The target is a glycolipid-binding protein from Actinomycetes, possibly a single domain of it.

Target sequence: MTTRVVAWRRADEDAGHSLARMERRPGGWLFHGTEVLAGPETLLACSFRVEVDDACATRSVEVTAVSAAGERRLVLAAGDDRRWTRDGEPDPALDGCVDVDVAATPLTNTLPIRRLAGLAAGEEVVTPVAWVDVPALGVTRVDQTYRRLGERSWRYSDDAHGAFELTVDDDGLVVDYTGMSTRVAG

Starting binder sequence: MRFTEEEAKEIQKVINAITDALFEKLDSLPEDSPEAQAVKEQIAKHGRYKFRFQRNITLKAAKKALFG

Computed backbone of the complex, before any changes:
Amino acid sequence: MTTRVVAWRRADEDAGHSLARMERRPGGWLFHGTEVLAGPETLLACSFRVEVDDACATRSVEVTAVSAAGERRLVLAAGDDRRWTRDGEPDPALDGCVDVDVAATPLTNTLPIRRLAGLAAGEEVVTPVAWVDVPALGVTRVDQTYRRLGERSWRYSDDAHGAFELTVDDDGLVVDYTGMSTRVAG
Amino acid sequence: MRFTEEEAKEIQKVINAITDALFEKLDSLPEDSPEAQAVKEQIAKHGRYKFRFQRNITLKAAKKALFG
């Protein structure tokens, strides 16, 4: 099947839900989705759209965030040479990044997991990502380490955020992101 | 009570260190043991604190841009 639709609930917010779609496209994949947090201290919605090539390297990203602070929009693009633009302007601080990582969703973790599907248990790779904070939509380069723990289990980490553990399905879509999100449908 | 940017960074380091230590403990235990399961539950609990703290910092930064 060339299309998946999945949903997660947030573990860190009672009224937090996300829905995402993964679709095969000519020359790659399209991932897009929306998350809504509607709790007593947090009201925000985030929508994201990520286009990748056949190797799941990011080509383009659009993120929109709505909160009490208003609406913010971010557009990133990256060429085959891994040079990035941010809102149409070159951003050399991001050059060399392979993946985007949108902090609000487990969906973008699928990108390195699918690309690194050949790793054996216990192996790890450091991969640079363009890390997008939500809802402020700041972008920084982060070098993340992805370690395969087993057939469906991964751990990743970076110096700024520490370690996280994921389980995924056969398509690399997240089933559980410990402490952040759990799959509820799809 | 609100934290300065530097205080928030220091608090984030402590939160990260707690979860990293829990991962080290998990790695030292027999796979699928009751002890490992208990540690996994603590990782999930502290992970929720980690994500809530980070989100509150980011939302505050977005509001500051609106009012500052």

All structures here are computed rather than measured, so every effect on binding is a prediction.

## Round 1: Asp20 and Phe23

We swap binder Asp20 to Met and Phe23 to Gln, both in helix 1. Asp20 hydrogen-bonds to the backbone of target Ala163, while Phe23 rests against target Arg155, Ala163, Phe164 and Glu165.

With both swaps, we see far looser predicted binding, so the starting design remains the parent, our running best. No reliable bound arrangement emerges. Losing the broad aromatic contact may be responsible, but the swaps cannot be separated.

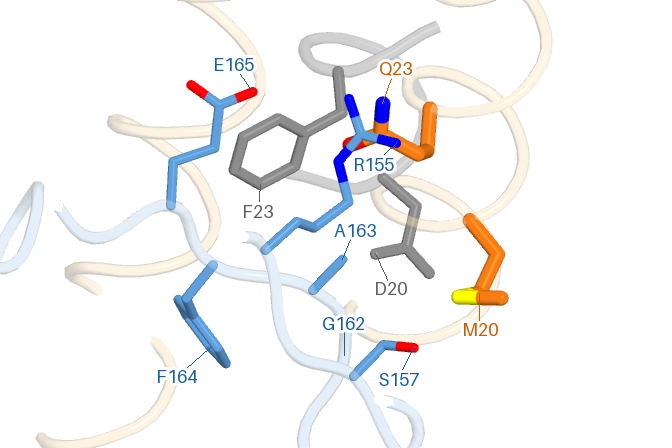
Asp20 to Met and Phe23 to Gln (old side chains gray, new orange), with target residues including Arg155, Ala163 and Phe164 in blue. Throughout, dashed lines are the polar contacts of just the one model drawn; only those that persist from model to model count as bonds in the text.

## Round 2: Phe51

In binder helix 2, we swap Phe51 to Leu. The ring contacts target Asp12, Phe164, Tyr177, Gly179 and Met180.

Predicted affinity is similar to that of the parent, which we keep. Leucine retains the contacts with Asp12, Phe164 and Met180, suggesting that a smaller hydrophobic group suffices. Elsewhere, binder Gln54 gains contact with target His161, and binder Asp20 loses its hydrogen bond.

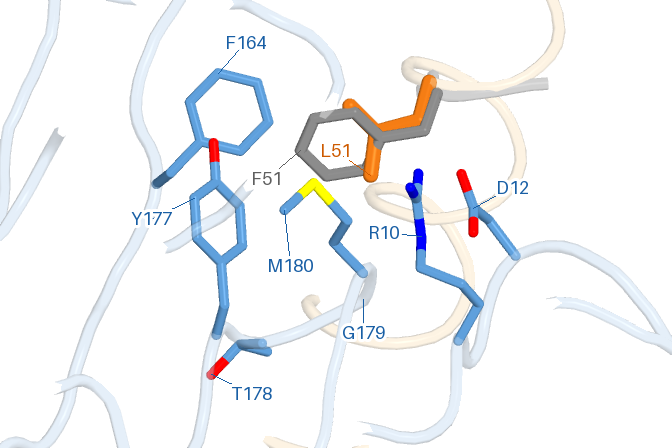
Phe51 to Leu, with target Asp12, Phe164, Tyr177 and Met180.

## Round 3: Gly47

Also in helix 2, we swap Gly47 to Leu. The glycine only grazes target Gly179.

Predicted affinity rises sharply, and this variant becomes the parent. Leu47 lies against target Phe164 and Thr178, probably burying surface that glycine leaves uncovered. Leucine also favors a helix more than glycine does, which may steady this segment.

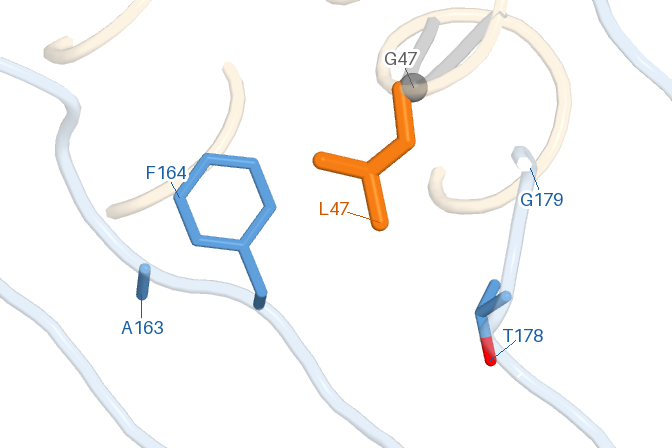
Gly47 to Leu, with target Phe164, Thr178 and Gly179.

## Round 4: Lys50

We swap Lys50 to Val in helix 2. The lysine hydrogen-bonds to the backbone of target His161 and leans on target Phe164.

This form is expected to grip the target far less tightly, and the parent stays. Its placement on the target is uncertain. Valine probably fits poorly because it has neither lysine's reach nor its hydrogen-bonding tip.

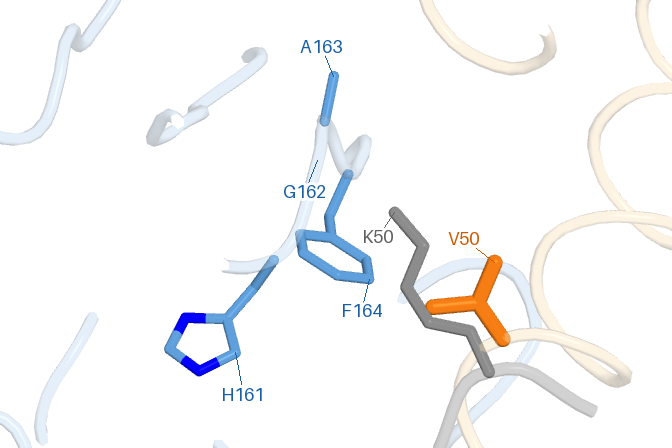
Lys50 to Val, with target His161, Ala163 and Phe164.

## Round 5: Glu10 and Ala65

We swap Glu10 to Ala in helix 1 and Ala65 to Leu in helix 3. Glu10 has no lasting contact with the target, and Ala65 just brushes target Arg72.

Modelled engagement fades, so neither swap is kept. Ala10 makes no steady contact, and Leu65 only skims target Arg72 and Ala136. Binder Phe23 and Leu47 both lose contact with target Phe164, which may matter, though the swapped positions offer no clear explanation.

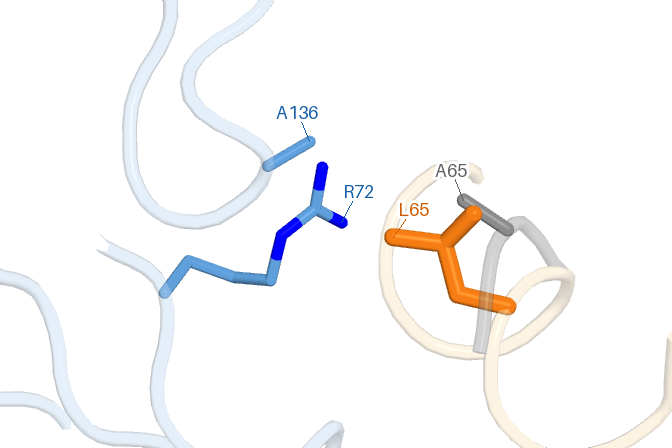
Ala65 to Leu, with target Arg72 and Ala136.

## Round 6: Phe51 and Ala61

We pair Phe51 to Leu with Ala61 to His in helix 3. Phe51 touches target Asp12, Phe164, Tyr177, Gly179 and Met180, whereas Ala61 has no regular target partner.

If we introduce both, predicted binding holds about steady, and the parent stays. Leu51 again keeps target Asp12, Phe164 and Met180, apparently enough to replace the ring. His61 forms no persistent contact.

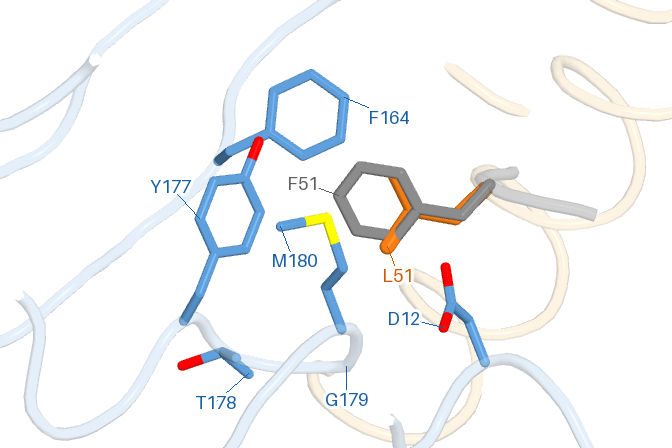
Phe51 to Leu, with target Asp12, Phe164, Gly179 and Met180.

## Round 7: Arg52 and Asn56

We swap Arg52 to Val in helix 2 and Asn56 to Arg in the following loop. Arg52 lies against target Asp12 and hydrogen-bonds to its backbone, while Asn56 lightly touches target Glu41 and Thr42.

Computed affinity is lower than the parent's, so we drop the pair. Arg56 forms a salt bridge with target Glu41, but Val52 scarcely reaches target Asp12, and binder Arg55 also loses its bond to that residue's backbone. The losses around Asp12 plausibly outweigh the new bridge.

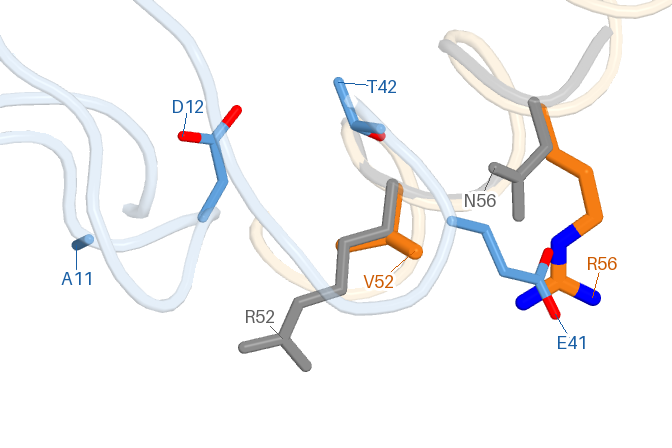
Arg52 to Val and Asn56 to Arg, with target Asp12, Glu41 and Thr42.

## Round 8: Arg52 and Ala65

We swap Arg52 to Asp and Ala65 to Gly. Arg52 bonds to the backbone of target Asp12, and Ala65 grazes target Arg72.

Predicted affinity falls steeply, and the parent stays. There is no dependable bound structure to inspect. Asp52 may repel target Asp12, and glycine may loosen helix 3; either could contribute.

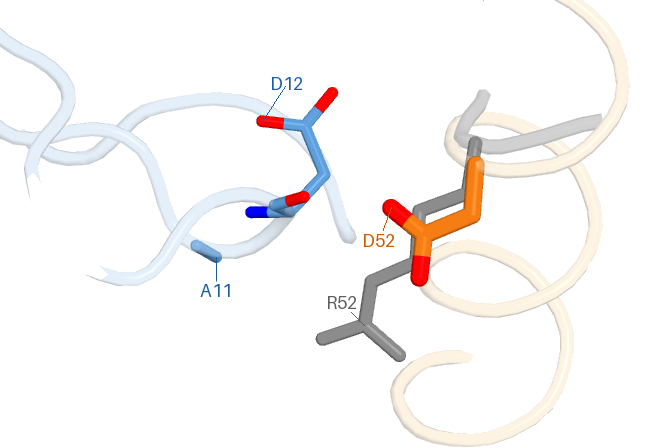
Arg52 to Asp, overlaid on the parent's pose, with target Ala11 and Asp12.

## Round 9: Arg52 and Arg55

In helix 2, we swap Arg52 to Asn and Arg55 to Leu. Both arginines bond to the backbone of target Asp12. Arg55 also forms salt bridges with target Asp12 and Glu13 and touches target Leu37 and Thr42, though it sits near the like-charged target Arg10.

This form is predicted to hold the target far less tightly and is set aside. It finds no well-defined position, plausibly because both swaps remove positive charge facing an acidic loop.

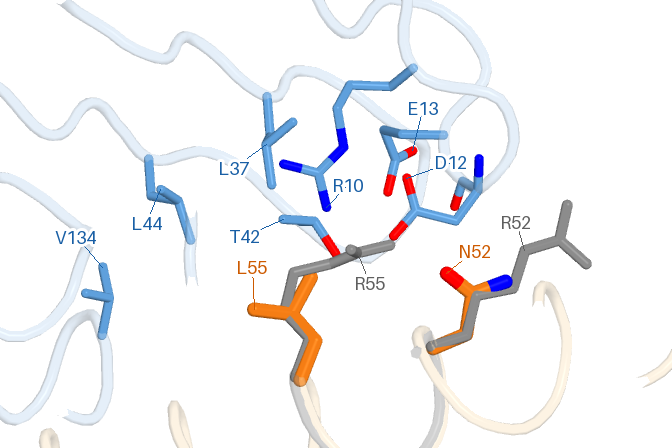
Arg52 to Asn and Arg55 to Leu, overlaid on the parent's pose, with target Arg10, Asp12, Glu13 and Thr42.

## Round 10: Ala61

We swap Ala61 to His alone. This helix 3 alanine makes no sustained target contact.

Modelled engagement remains about steady, and we keep the parent. The histidine finds no lasting partner either, which probably explains the lack of effect.

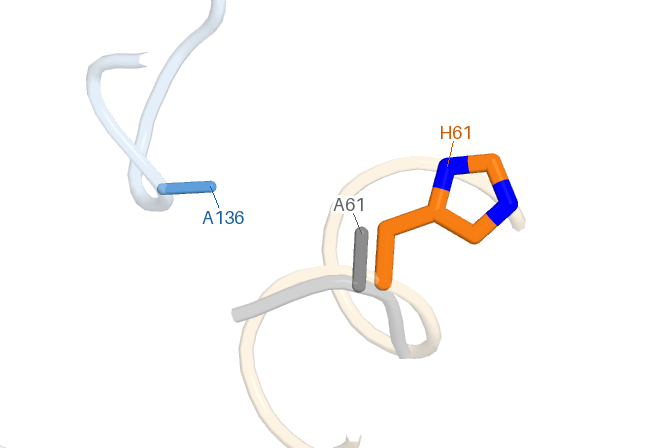
Ala61 to His, with target Ala136.

## Round 11: Leu26 and Ile57

We swap Leu26 to Gln in helix 1 and Ile57 to Pro in the loop before helix 3. Leu26 only brushes target Arg155 and Glu165, and Ile57 has no steady partner on the target.

With these swaps we see tighter predicted binding, giving a new parent. Gln26 hydrogen-bonds to target Glu165, and its amide may suit that charged surface better than leucine. Pro57 makes no lasting contact but could stiffen the loop, so neither swap earns sole credit. Nearby, target Ala163 gains contact with binder Thr19 and loses its bond to binder Asp20.

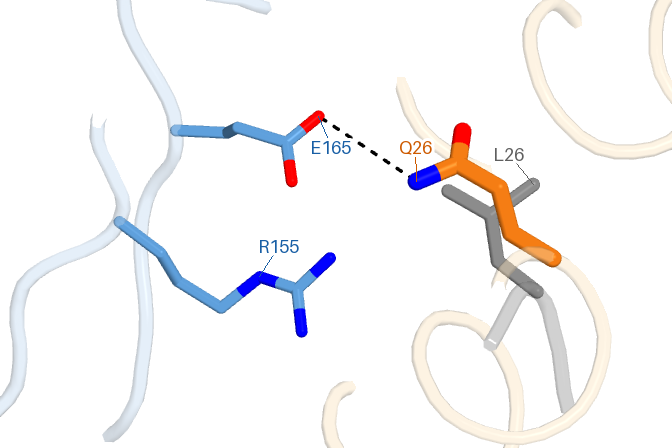
Leu26 to Gln, with target Arg155 and Glu165.

## Round 12: Asp27 and Phe51

We swap Asp27 to Thr in helix 1 and Phe51 to Ser. Asp27 forms a salt bridge with target Arg155, and Phe51 covers the patch around target Phe164 and Met180.

Predicted affinity is far lower, so the parent stays. Thr27 loses the bridge, and binder Gln26 loses its bond to target Glu165. Ser51 hydrogen-bonds to target Asp12 but leaves the hydrophobic patch. That new bond seems poor compensation for losses on both helices.

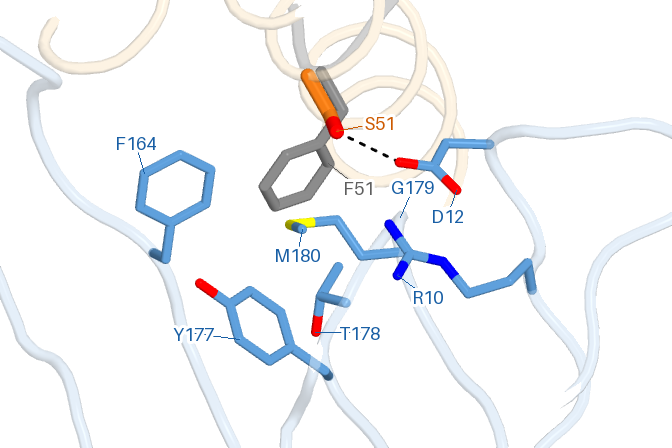
Phe51 to Ser, with target Asp12, Phe164, Tyr177 and Met180.

## Round 13: Asn16

In helix 1, we swap Asn16 to Tyr. The asparagine hydrogen-bonds to the backbone of target Ala160 and touches target Gly162.

Computed affinity falls relative to the parent, which we retain. Tyr16 keeps the bond and adds contact with target Ala160 and His161, so its own contacts do not explain the drop. Binder Leu47 loses touch with target Phe164, hinting that the bulky ring shifts the binder.

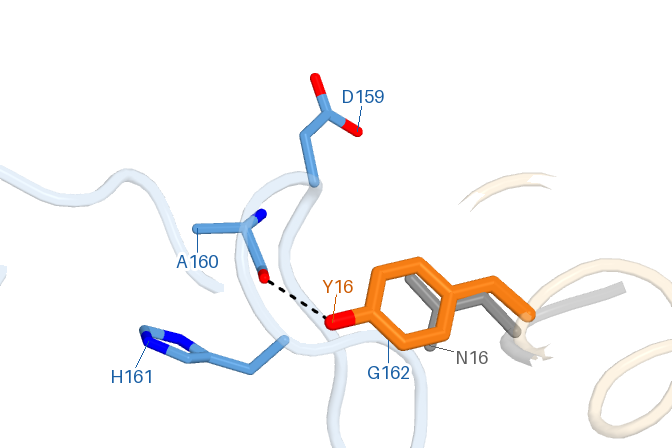
Asn16 to Tyr, with target Ala160, His161 and Gly162.

## Round 14: Phe51 and Ala61

We apply Phe51 to Leu and Ala61 to His to the current parent. Phe51 still touches target Asp12, Phe164, Tyr177, Gly179 and Met180, and Ala61 still lacks a steady partner.

This form is predicted to grip more tightly and becomes the parent. Leu51 keeps target Asp12, Phe164 and Met180. His61 now hydrogen-bonds to target Glu41, whose backbone also bonds to binder Asn56. The same pair is neutral in round 6, so the background appears to matter, perhaps because binder Pro57 repositions the loop and helix 3.

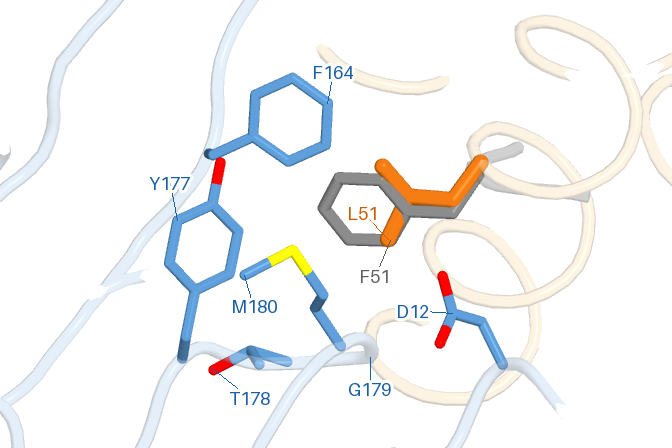
Phe51 to Leu, with target Asp12, Phe164 and Met180.

## Round 15: Leu47 and Gln54

In helix 2, we swap Leu47 to Ser and Gln54 to Glu. Leu47 sits against target Phe164 and Thr178, and Gln54 against target His161.

Engagement is expected to fade, and the parent stays. Glu54 keeps its contact, whereas Ser47 hardly reaches the target, and binder Arg55 loses a hydrogen bond to target Thr42. Lost hydrophobic contact at position 47 would agree with round 3, though the added negative charge may also count.

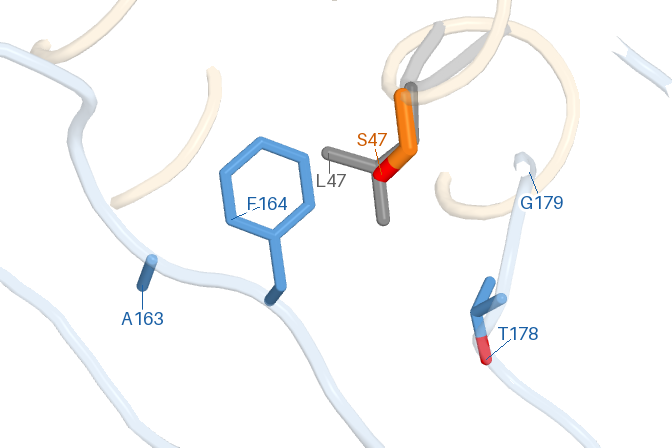
Leu47 to Ser, with target Phe164, Thr178 and Gly179.

## Round 16: Phe23 and Arg55

We swap Phe23 to Arg and Arg55 to Ser. Phe23 lies across target Arg155, Ala163, Phe164 and Glu165. Arg55 forms salt bridges with target Asp12 and Glu13 and hydrogen-bonds to target Thr42.

If we introduce both, predicted binding is far looser, and the parent stays. No trustworthy placement emerges. Arg23 might repel target Arg155, and serine cannot replace the salt bridges, but their shares of the loss are unknown.

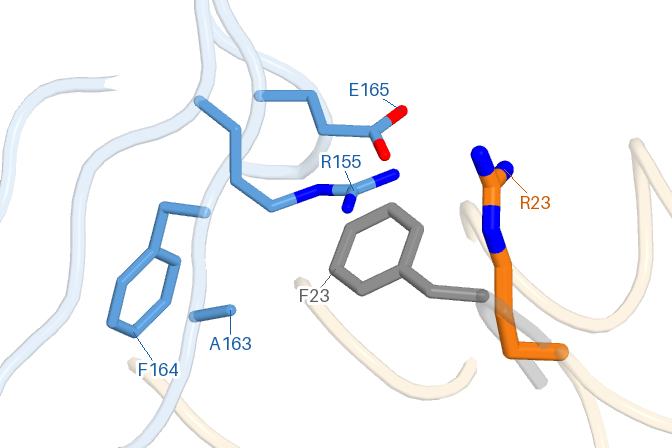
Phe23 to Arg, with target Arg155, Ala163, Phe164 and Glu165.

## What this target wants

The best design is the round 14 variant, predicted to bind far better than the start. It carries Leu26 to Gln, Gly47 to Leu, Phe51 to Leu, Ile57 to Pro and Ala61 to His.

Final binder sequence: MRFTEEEAKEIQKVINAITDALFEKQDSLPEDSPEAQAVKEQIAKHLRYKLRFQRNPTLKHAKKALFG

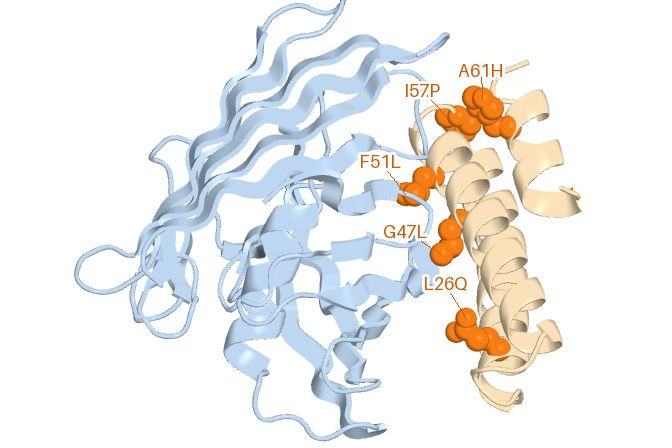
The whole final complex, with the target pale blue, the binder pale orange and side chains that differ from the start as orange spheres.

The predictions favor hydrophobic cover around target Phe164, supplied by binder Phe23, Leu47 and either Leu or Phe at position 51. Leu47 has the clearest support, since it gives a large gain on its own. Beside this patch, they favor long, hydrogen-bonding Lys50 and compact Asn16 on the binder, both reaching the target backbone between Ala160 and Ala163.

Around that core, the favored design matches charges and hydrogen bonds. Binder Arg52 and Arg55 face the target's acidic loop at Asp12 and Glu13, while binder Gln26, Asp27 and His61 meet target Glu165, Arg155 and Glu41, respectively. Support for these comes from paired swaps, and the His61 bond appears only with Gln26 and Pro57 present.

The predictions disfavor small or polar replacements in the hydrophobic patch, a short nonpolar residue at binder position 50, a bulky ring at 16, and removing or reversing the positive charges at 52 and 55.